Q: The target is a NIPSNAP domain-containing protein from Acidimicrobiia: MSHLYEFRDYHFNGDFDAYKEWWKEGLAVLGARMDVLGVWFDCGIPARISGADPMPLPHGSANVTWVIRWDDLAQRDQTWEALQDNEEWIACAERHPGFEGYQHMSVRFLEQL

The starting design is a 93-residue minibinder: SNKERLKRYFNRFAEKNKGVNPGLMGAVLQFLLSSNIEEMEKEDLFWKSIHIMEGLKEYSKKPKQTEEEHISFLRDKLGFSDEDVEKIMELLR

This is the structural model for those sequences.
């Protein structure tokens, strides 16, 4: 059975240490409700880009990536919709170090080979 | 709809945060409802709402909230453009 994979790529240039610390709580709250395969952060090595770069940011267009596995798009949409009214997620979001830190955010929907 | 989501977020916020200036909160909500928020991605609306609500909560703790302080808050903390700040202040007056 084929799964849907959601790749979320962000470029956050606020307090990056506070952001990584927040992600410990964020991952726990999100991971209880969805199949998060991982969260990865820029390690200081600049991105290597060949071809056009439509979003030229320091170290690449994204400095954090996380991946979620879904049964299908309907499950994904229903889960995210429910989270918007979930008090635990709302409280977690309120402790985020600042949405204004995001310079770029992209979401891709992919299938596995 | 995004308008319904925004109303839910603000209603929940207002119930939990009785000390927030209701006139300013109402003006911000009314401004947002009159904008093109239905074209906004649902997740962006959620985070924008969190940003606004946390800002309103922190602002409510200040002992003085003059018109000039409202303008500075809306522009500098919440990130509204000068044009949008003017619209919000018109709704408040």
């Amino acid at each position: 059975m084929s799964h849907l994979y959601e790749f979320r790529d962000y470029h956050f240039n606020g307090d990056f240490d506070a952001y990584k610390e927040w992600w410990k709580e964020g991952l726990a709250v999100l991971g209880a409700r969805m199949d998060v395969l991982g969260v990865w952060f820029d390690c200081g090595i600049p991105a290597r880009i060949s071809g056009a770069d439509p979003m030229p940011l320091p170290h690449g267009s994204a400095n954090v990536t996380w991946v979620i596995r879904w049964d299908d798009l309907a499950q994904r949409d229903q889960t995210w919709e429910a989270l918007q009214d979930n008090e635990e997620w709302i409280a977690c979001a309120e402790r985020h170090p600042g949405f204004e830190g995001y310079q770029h955010m992209s979401v891709r929907f992919l299938e596995q080979l | 709809s995004n308008k319904e989501r925004l109303k839910r977020y603000f209603n929940r916020f207002a119930e939990k945060n009785k000390g927030v200036n209701p006139g300013l909160m109402g003006a911000v909500l009314q401004f947002l409802l009159s904008s093109n928020i239905e074209e906004m991605e649902k997740e962006d609306l959620f985070w924008k709402s969190i940003h606004i609500m946390e800002g309103l909560k922190e602002y409510s703790k200040k002992p003085k909230q003059t018109e000039e302080e409202h303008i500075s808050f809306l522009r500098d903390k919440l990130g509204f453009s000068d044009e949008d700040v003017e619209k919000i202040m018109e709704l408040l007056r």

Where do they meet?

A: Mostly along target residues 81 to 99, where acidic side chains flank a hydrophobic patch. Binder helix 1 offers positive charges to the acids, while helix 3 covers the patch. Nothing here is measured in a lab; every structure and effect is a computed prediction. Each mutant is built on and compared with the baseline, the best design so far.

Q: Does replacing R with T at binder position 8, and E with Y at 43, impair binding?

A: Yes, predicted binding is severely impaired. In the baseline, binder R8 forms a salt bridge with target D85, and binder E43 forms one with the target's own R8. Neither replacement is charged, and the mutant has no reliable pose.

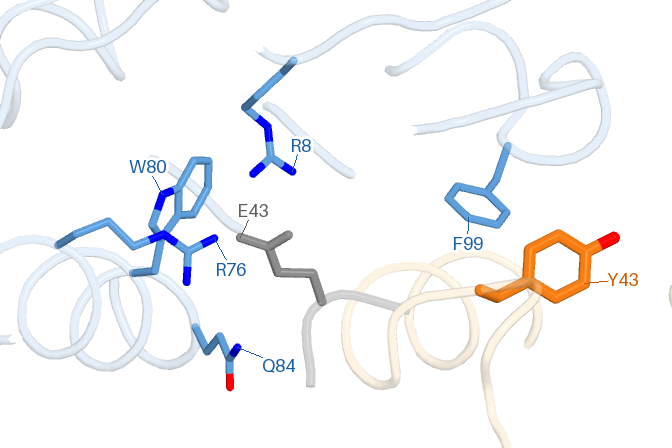
E to Y at 43, overlaid on the baseline pose near target R8 and R76, with the old side chain gray, the new orange and target residues blue. These views use one predicted model apiece and draw its polar contacts as dashes; some don't hold up in repeat predictions, and the text doesn't count them.

Q: With W to F at 47 and H to Y at 51, does the mutant bind more tightly?

A: No, far less tightly in the prediction. Binder W47 rests against target W89, A93, H96 and F99, while binder H51 only grazes target E100. The smaller ring at 47 may cover too little, but the pose is uncertain and neither replacement is isolated.

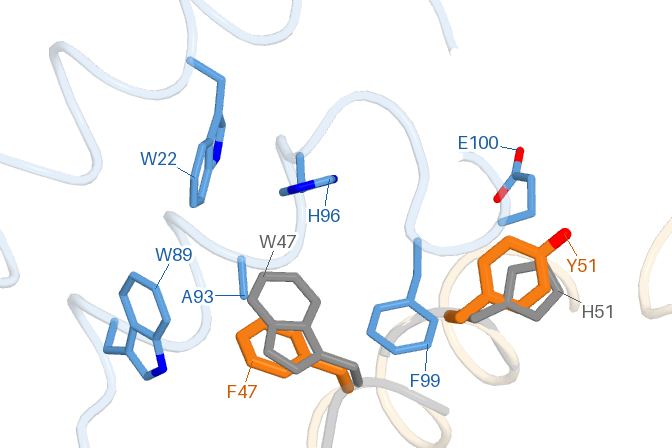
W to F at 47 and H to Y at 51, overlaid on the baseline pose near target W89, F99 and E100.

Q: How do R to D at 8 and R to L at 12 look for binding?

A: Poor; modelled binding deteriorates sharply. Both helix 1 arginines pair with target D85, and binder R12 also touches target I90. No clear pose emerges, but leucine cannot form a salt bridge and aspartate would probably repel D85.

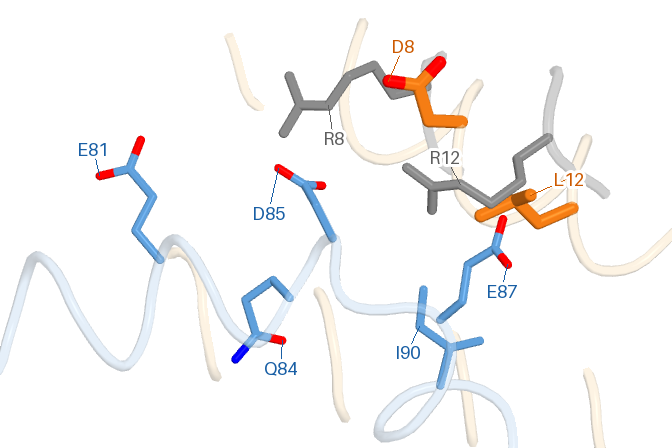
R to D at 8 and R to L at 12, near target D85, E87 and I90.

Q: Does E to D at position 54 impair binding?

A: Yes, binding is predicted to weaken. Binder E54 lies against target E94 despite their like charges. Aspartate keeps the charge with less reach, perhaps losing the packing, though its placement is unresolved.

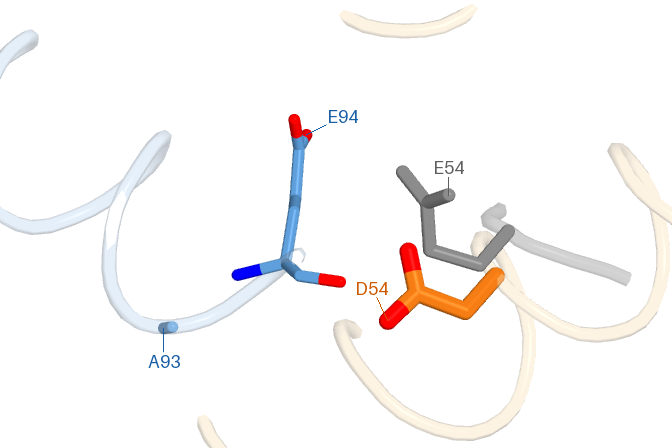
E to D at 54, beside target A93 and E94.

Q: Does the mutant with E to A at 43 bind more tightly than the baseline?

A: No, it is expected to bind far less tightly. Alanine cannot bridge to target R8, and no dependable pose remains. As a lone replacement, it suggests that this charge pair anchors helix 3.

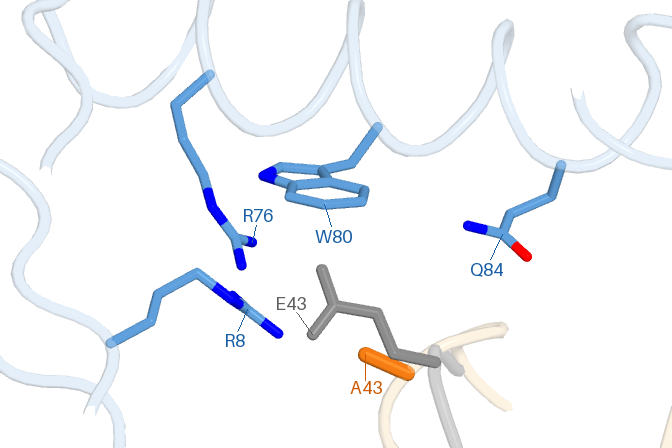
E to A at 43, near target R8, R76 and W80.

Q: How does E to M at 43 look, together with E to D at 54?

A: Poor; computed binding falls steeply, leaving the pose unsettled. Methionine has length but no charge for target R8. The aspartate, replacing a contact with target E94, is already unfavorable alone, so both may contribute.

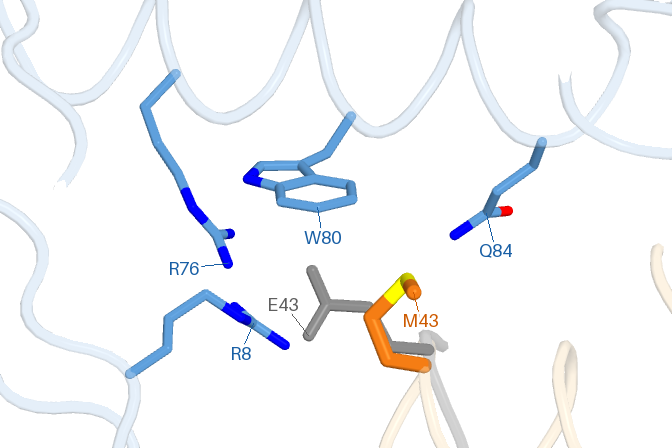
E to M at 43, near target R8, R76 and W80.

Q: Does W to V at position 47 impair binding?

A: Yes, predicted binding suffers greatly. The new contacts cannot be assigned, but a small, branched valine probably cannot span target W89, A93, H96 and F99 as tryptophan does.

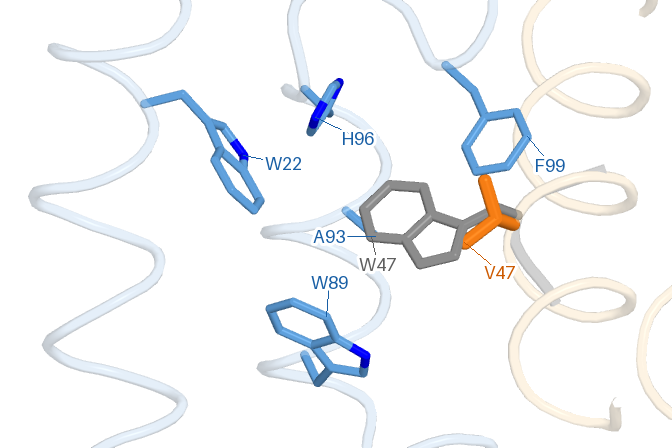
W to V at 47, overlaid on the baseline pose near target W89, H96 and F99.

Q: Do R to N at 12 and H to F at 51 give tighter binding?

A: No, much looser binding is predicted, with no trustworthy pose. Short, neutral asparagine cannot reproduce arginine's salt bridge to target D85. Binder H51 has little contact to lose, although phenylalanine could carry its own cost.

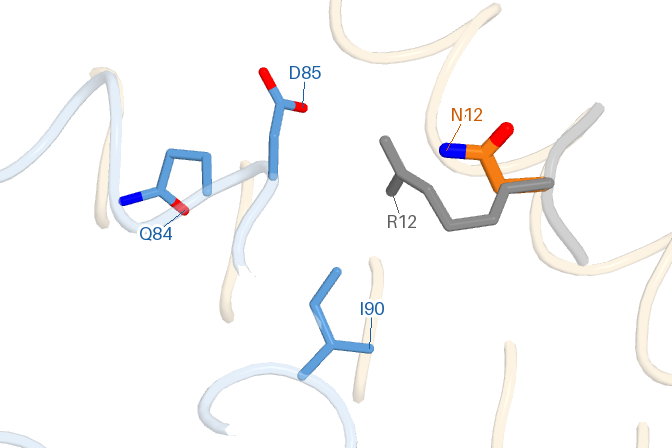
R to N at 12, near target Q84, D85 and I90.

Q: How does E to Y at position 54 look?

A: Poor; modelled binding deteriorates. Tyrosine removes the like charge beside target E94, yet the pose becomes uncertain. Since aspartate also loses ground, glutamate's size may suit this spot, but the contacts do not settle why.

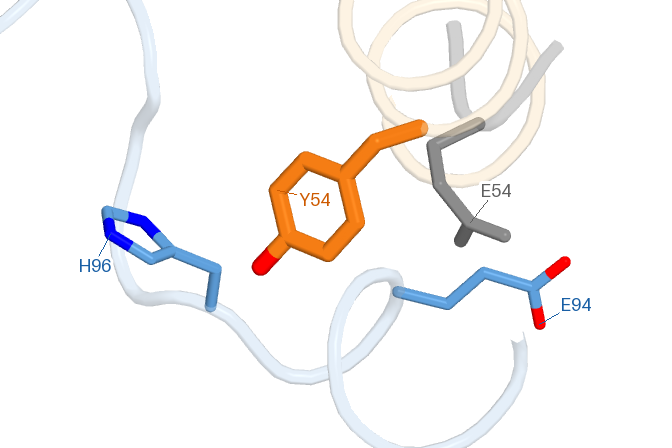
E to Y at 54, near target E94 and H96.

Q: Does F to W at position 46 impair binding?

A: Yes, expected binding declines. Binder F46 nestles among target Q84, W89, I90 and A93. Tryptophan cannot be placed reliably, and its double ring may be too bulky there.

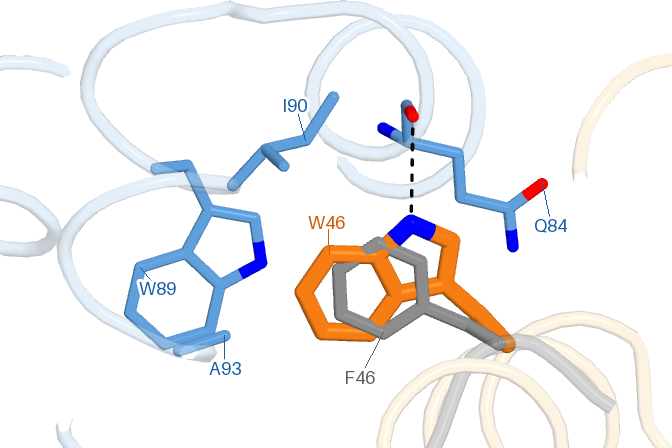
F to W at 46, among target Q84, W89, I90 and A93.

Q: With R to L at 5 and L to W at 56, is binding tighter?

A: No, it is computed to be far weaker, with no definite pose. Binder R5 makes a salt bridge to target E81 and a hydrogen bond to target Q84, and leucine's side chain can make neither. Binder L56 has no lasting target contact, though tryptophan there might disturb the fold.

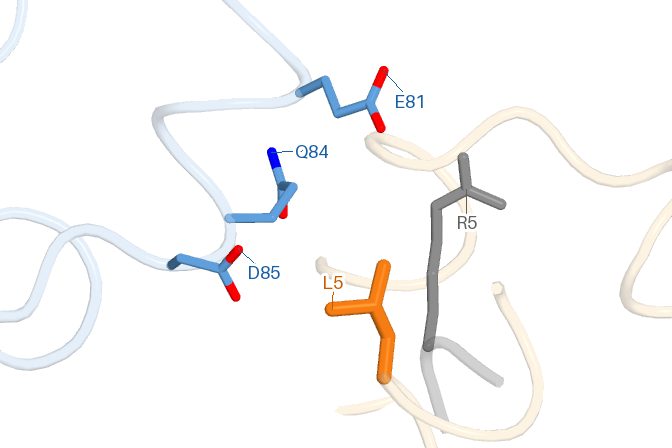
R to L at 5, near target E81, Q84 and D85.

Q: How do R to E at 12 and K to M at 16 look?

A: Poor; predicted binding drops heavily. Binder R12 and K16 pair with target D85 and E87, respectively. Reversing one charge and removing the other probably spoils the attraction to this acidic surface, though the new arrangement is unclear.

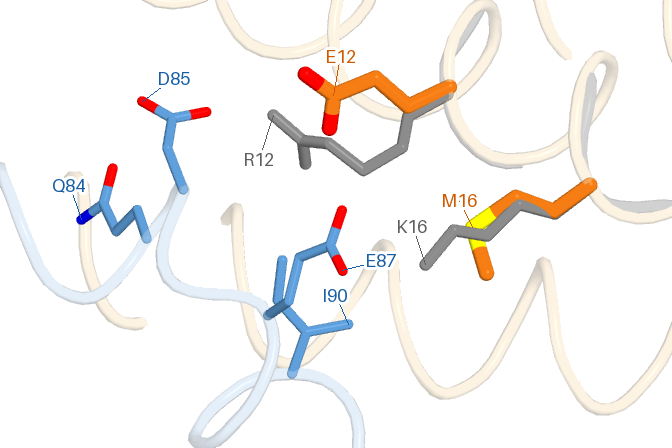
R to E at 12 and K to M at 16, overlaid on the baseline pose near target D85 and E87.

Q: Do R to I at 12 and E to Q at 43 impair binding?

A: Yes, severely in the prediction, which yields no firm pose. Isoleucine might suit target I90, and glutamine keeps glutamate's shape, but neither has the charge for the old bridges to target D85 and R8.

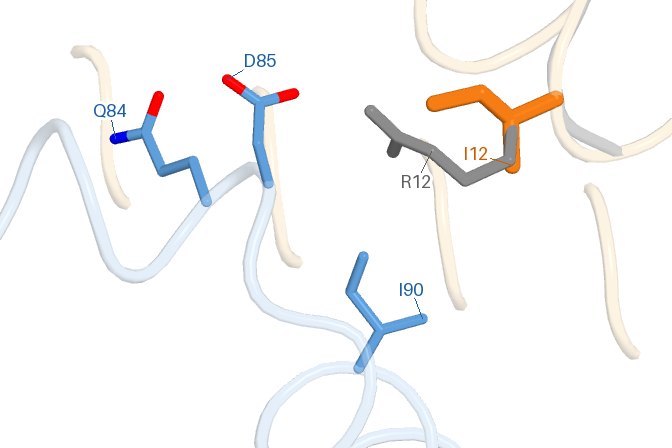
R to I at 12, overlaid on the baseline pose near target D85 and I90.

Q: Does the mutant with Y to F at 9 bind more tightly?

A: No, about as tightly, by prediction. Binder Y9 leans on target Q84, whereas phenylalanine leans on target I90, so the hydroxyl seems dispensable here. The starting design remains the baseline.

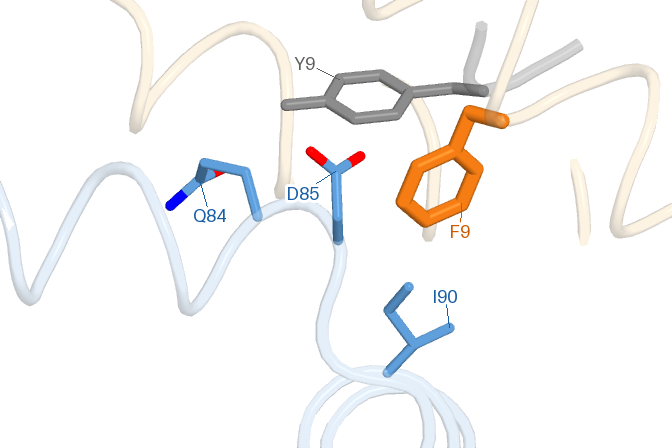
Y to F at 9, near target Q84, D85 and I90.

Q: How does K to S at position 42 look?

A: Promising: predicted binding improves greatly, and this becomes the baseline. The helix 3 lysine only brushes target E81 and Q84, while serine hydrogen-bonds to E81. Binder R5 gains packing against target Q84 and a salt bridge to target D85, and binder R12 gains a bridge to target E94. The shorter side chain may let both helices settle more snugly.

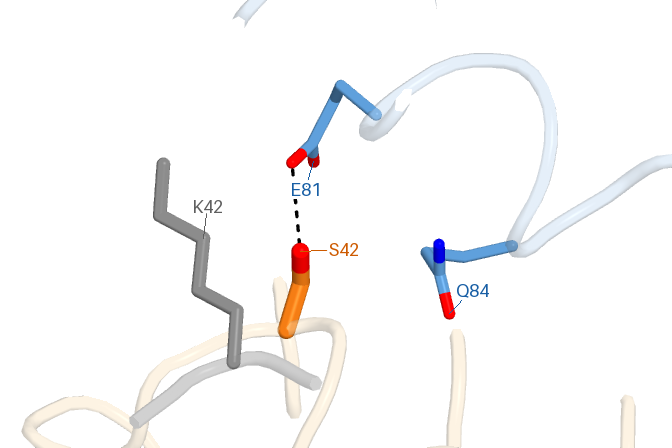
K to S at 42, beside target E81 and Q84.

Q: With binder S42 in place, does S to A at 49 impair binding?

A: No; modelled binding is left about the same. Neither side chain at this helix 3 position touches the target consistently, and the replacement is not kept.

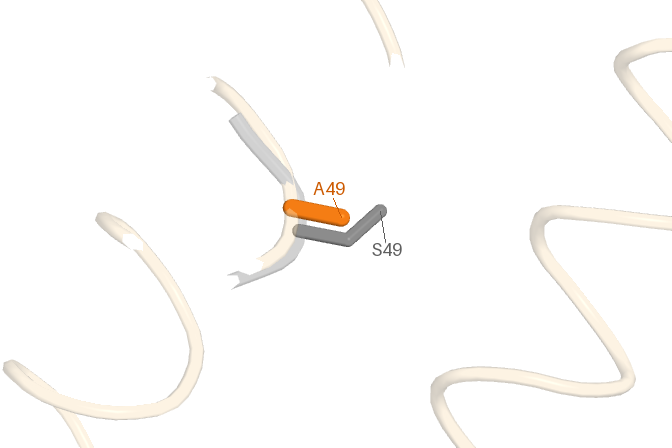
S to A at 49, with no target residue close enough to draw.

Q: Do R to K at 12 and E to Q at 43 give tighter binding than the baseline?

A: No, far weaker binding is expected, and the pose is unreliable. In this baseline, binder R12 bridges target E87 and E94 and lies against target I90. Lysine may not serve both acids as arginine's broad tip does, and glutamine lacks the charge for target R8. Either or both could be responsible.

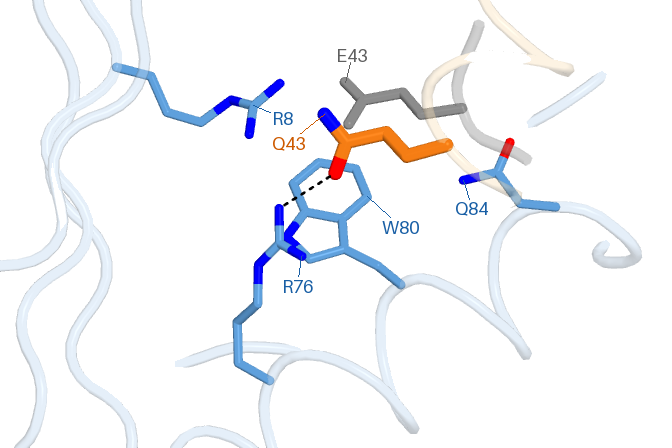
E to Q at 43, near target R8, R76 and W80.

Q: How do N to D at 21 and I to F at 50 look?

A: Promising: computed binding improves greatly, and both are kept. Binder I50 contacts only target A93, whereas phenylalanine also reaches target E94 and F99. Binder W47 trades target W89 and A93 for M105. Binder R5 and K16 gain packing against target D85 and E94, respectively, while binder R12 loses its packing against target E87. Position 21, in a loop, has no persistent target contact either way. The new ring is thus the likelier cause, though neither replacement appears alone.

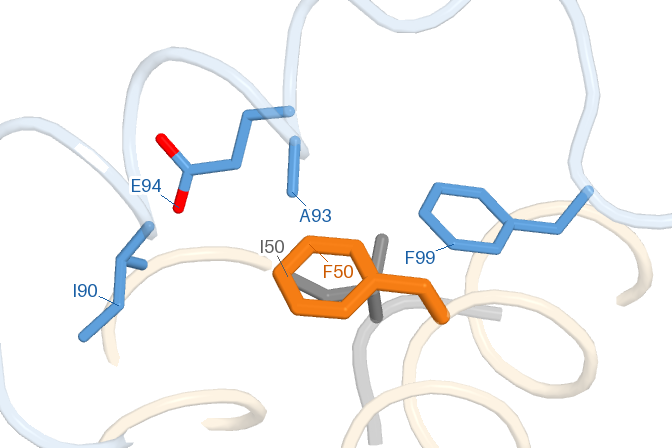
I to F at 50, near target A93, E94 and F99.

Q: Which design is best overall?

A: The one with N to D at 21, K to S at 42 and I to F at 50, predicted to bind far better than the start, in a well-defined pose: SNKERLKRYFNRFAEKNKGVDPGLMGAVLQFLLSSNIEEMESEDLFWKSFHIMEGLKEYSKKPKQTEEEHISFLRDKLGFSDEDVEKIMELLR

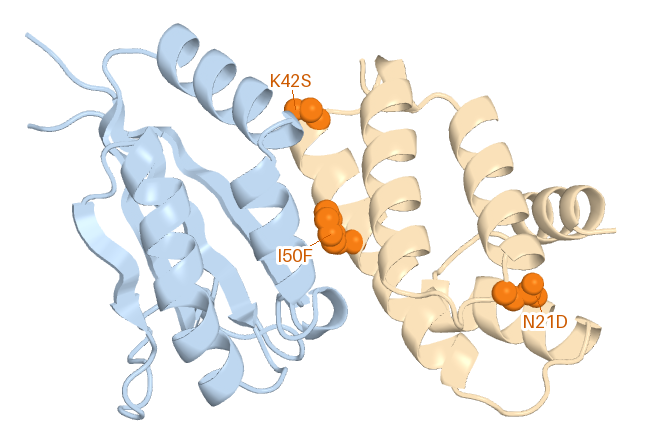
The final complex, with the target pale blue, the binder pale orange and the replaced side chains as orange spheres.

Q: What does this target want from a binder?

A: The predictions favor positive side chains on helix 1, with binder R5, R8, R12 and K16 facing target E81, D85, E87 and E94, although these positions change only in double mutants. On helix 3, they favor a small hydrogen-bonding serine at 42 and glutamate at 43, which pairs with target R8 and R76 in the final design. Aromatic binder residues F46, W47 and F50 cover target W89, I90, A93, F99, Y102 and M105, while binder E54 hydrogen-bonds to the backbone of target F99.

They disfavor stripping charge from helix 1 or position 43, shrinking binder W47, enlarging binder F46, and putting aspartate or tyrosine at 54.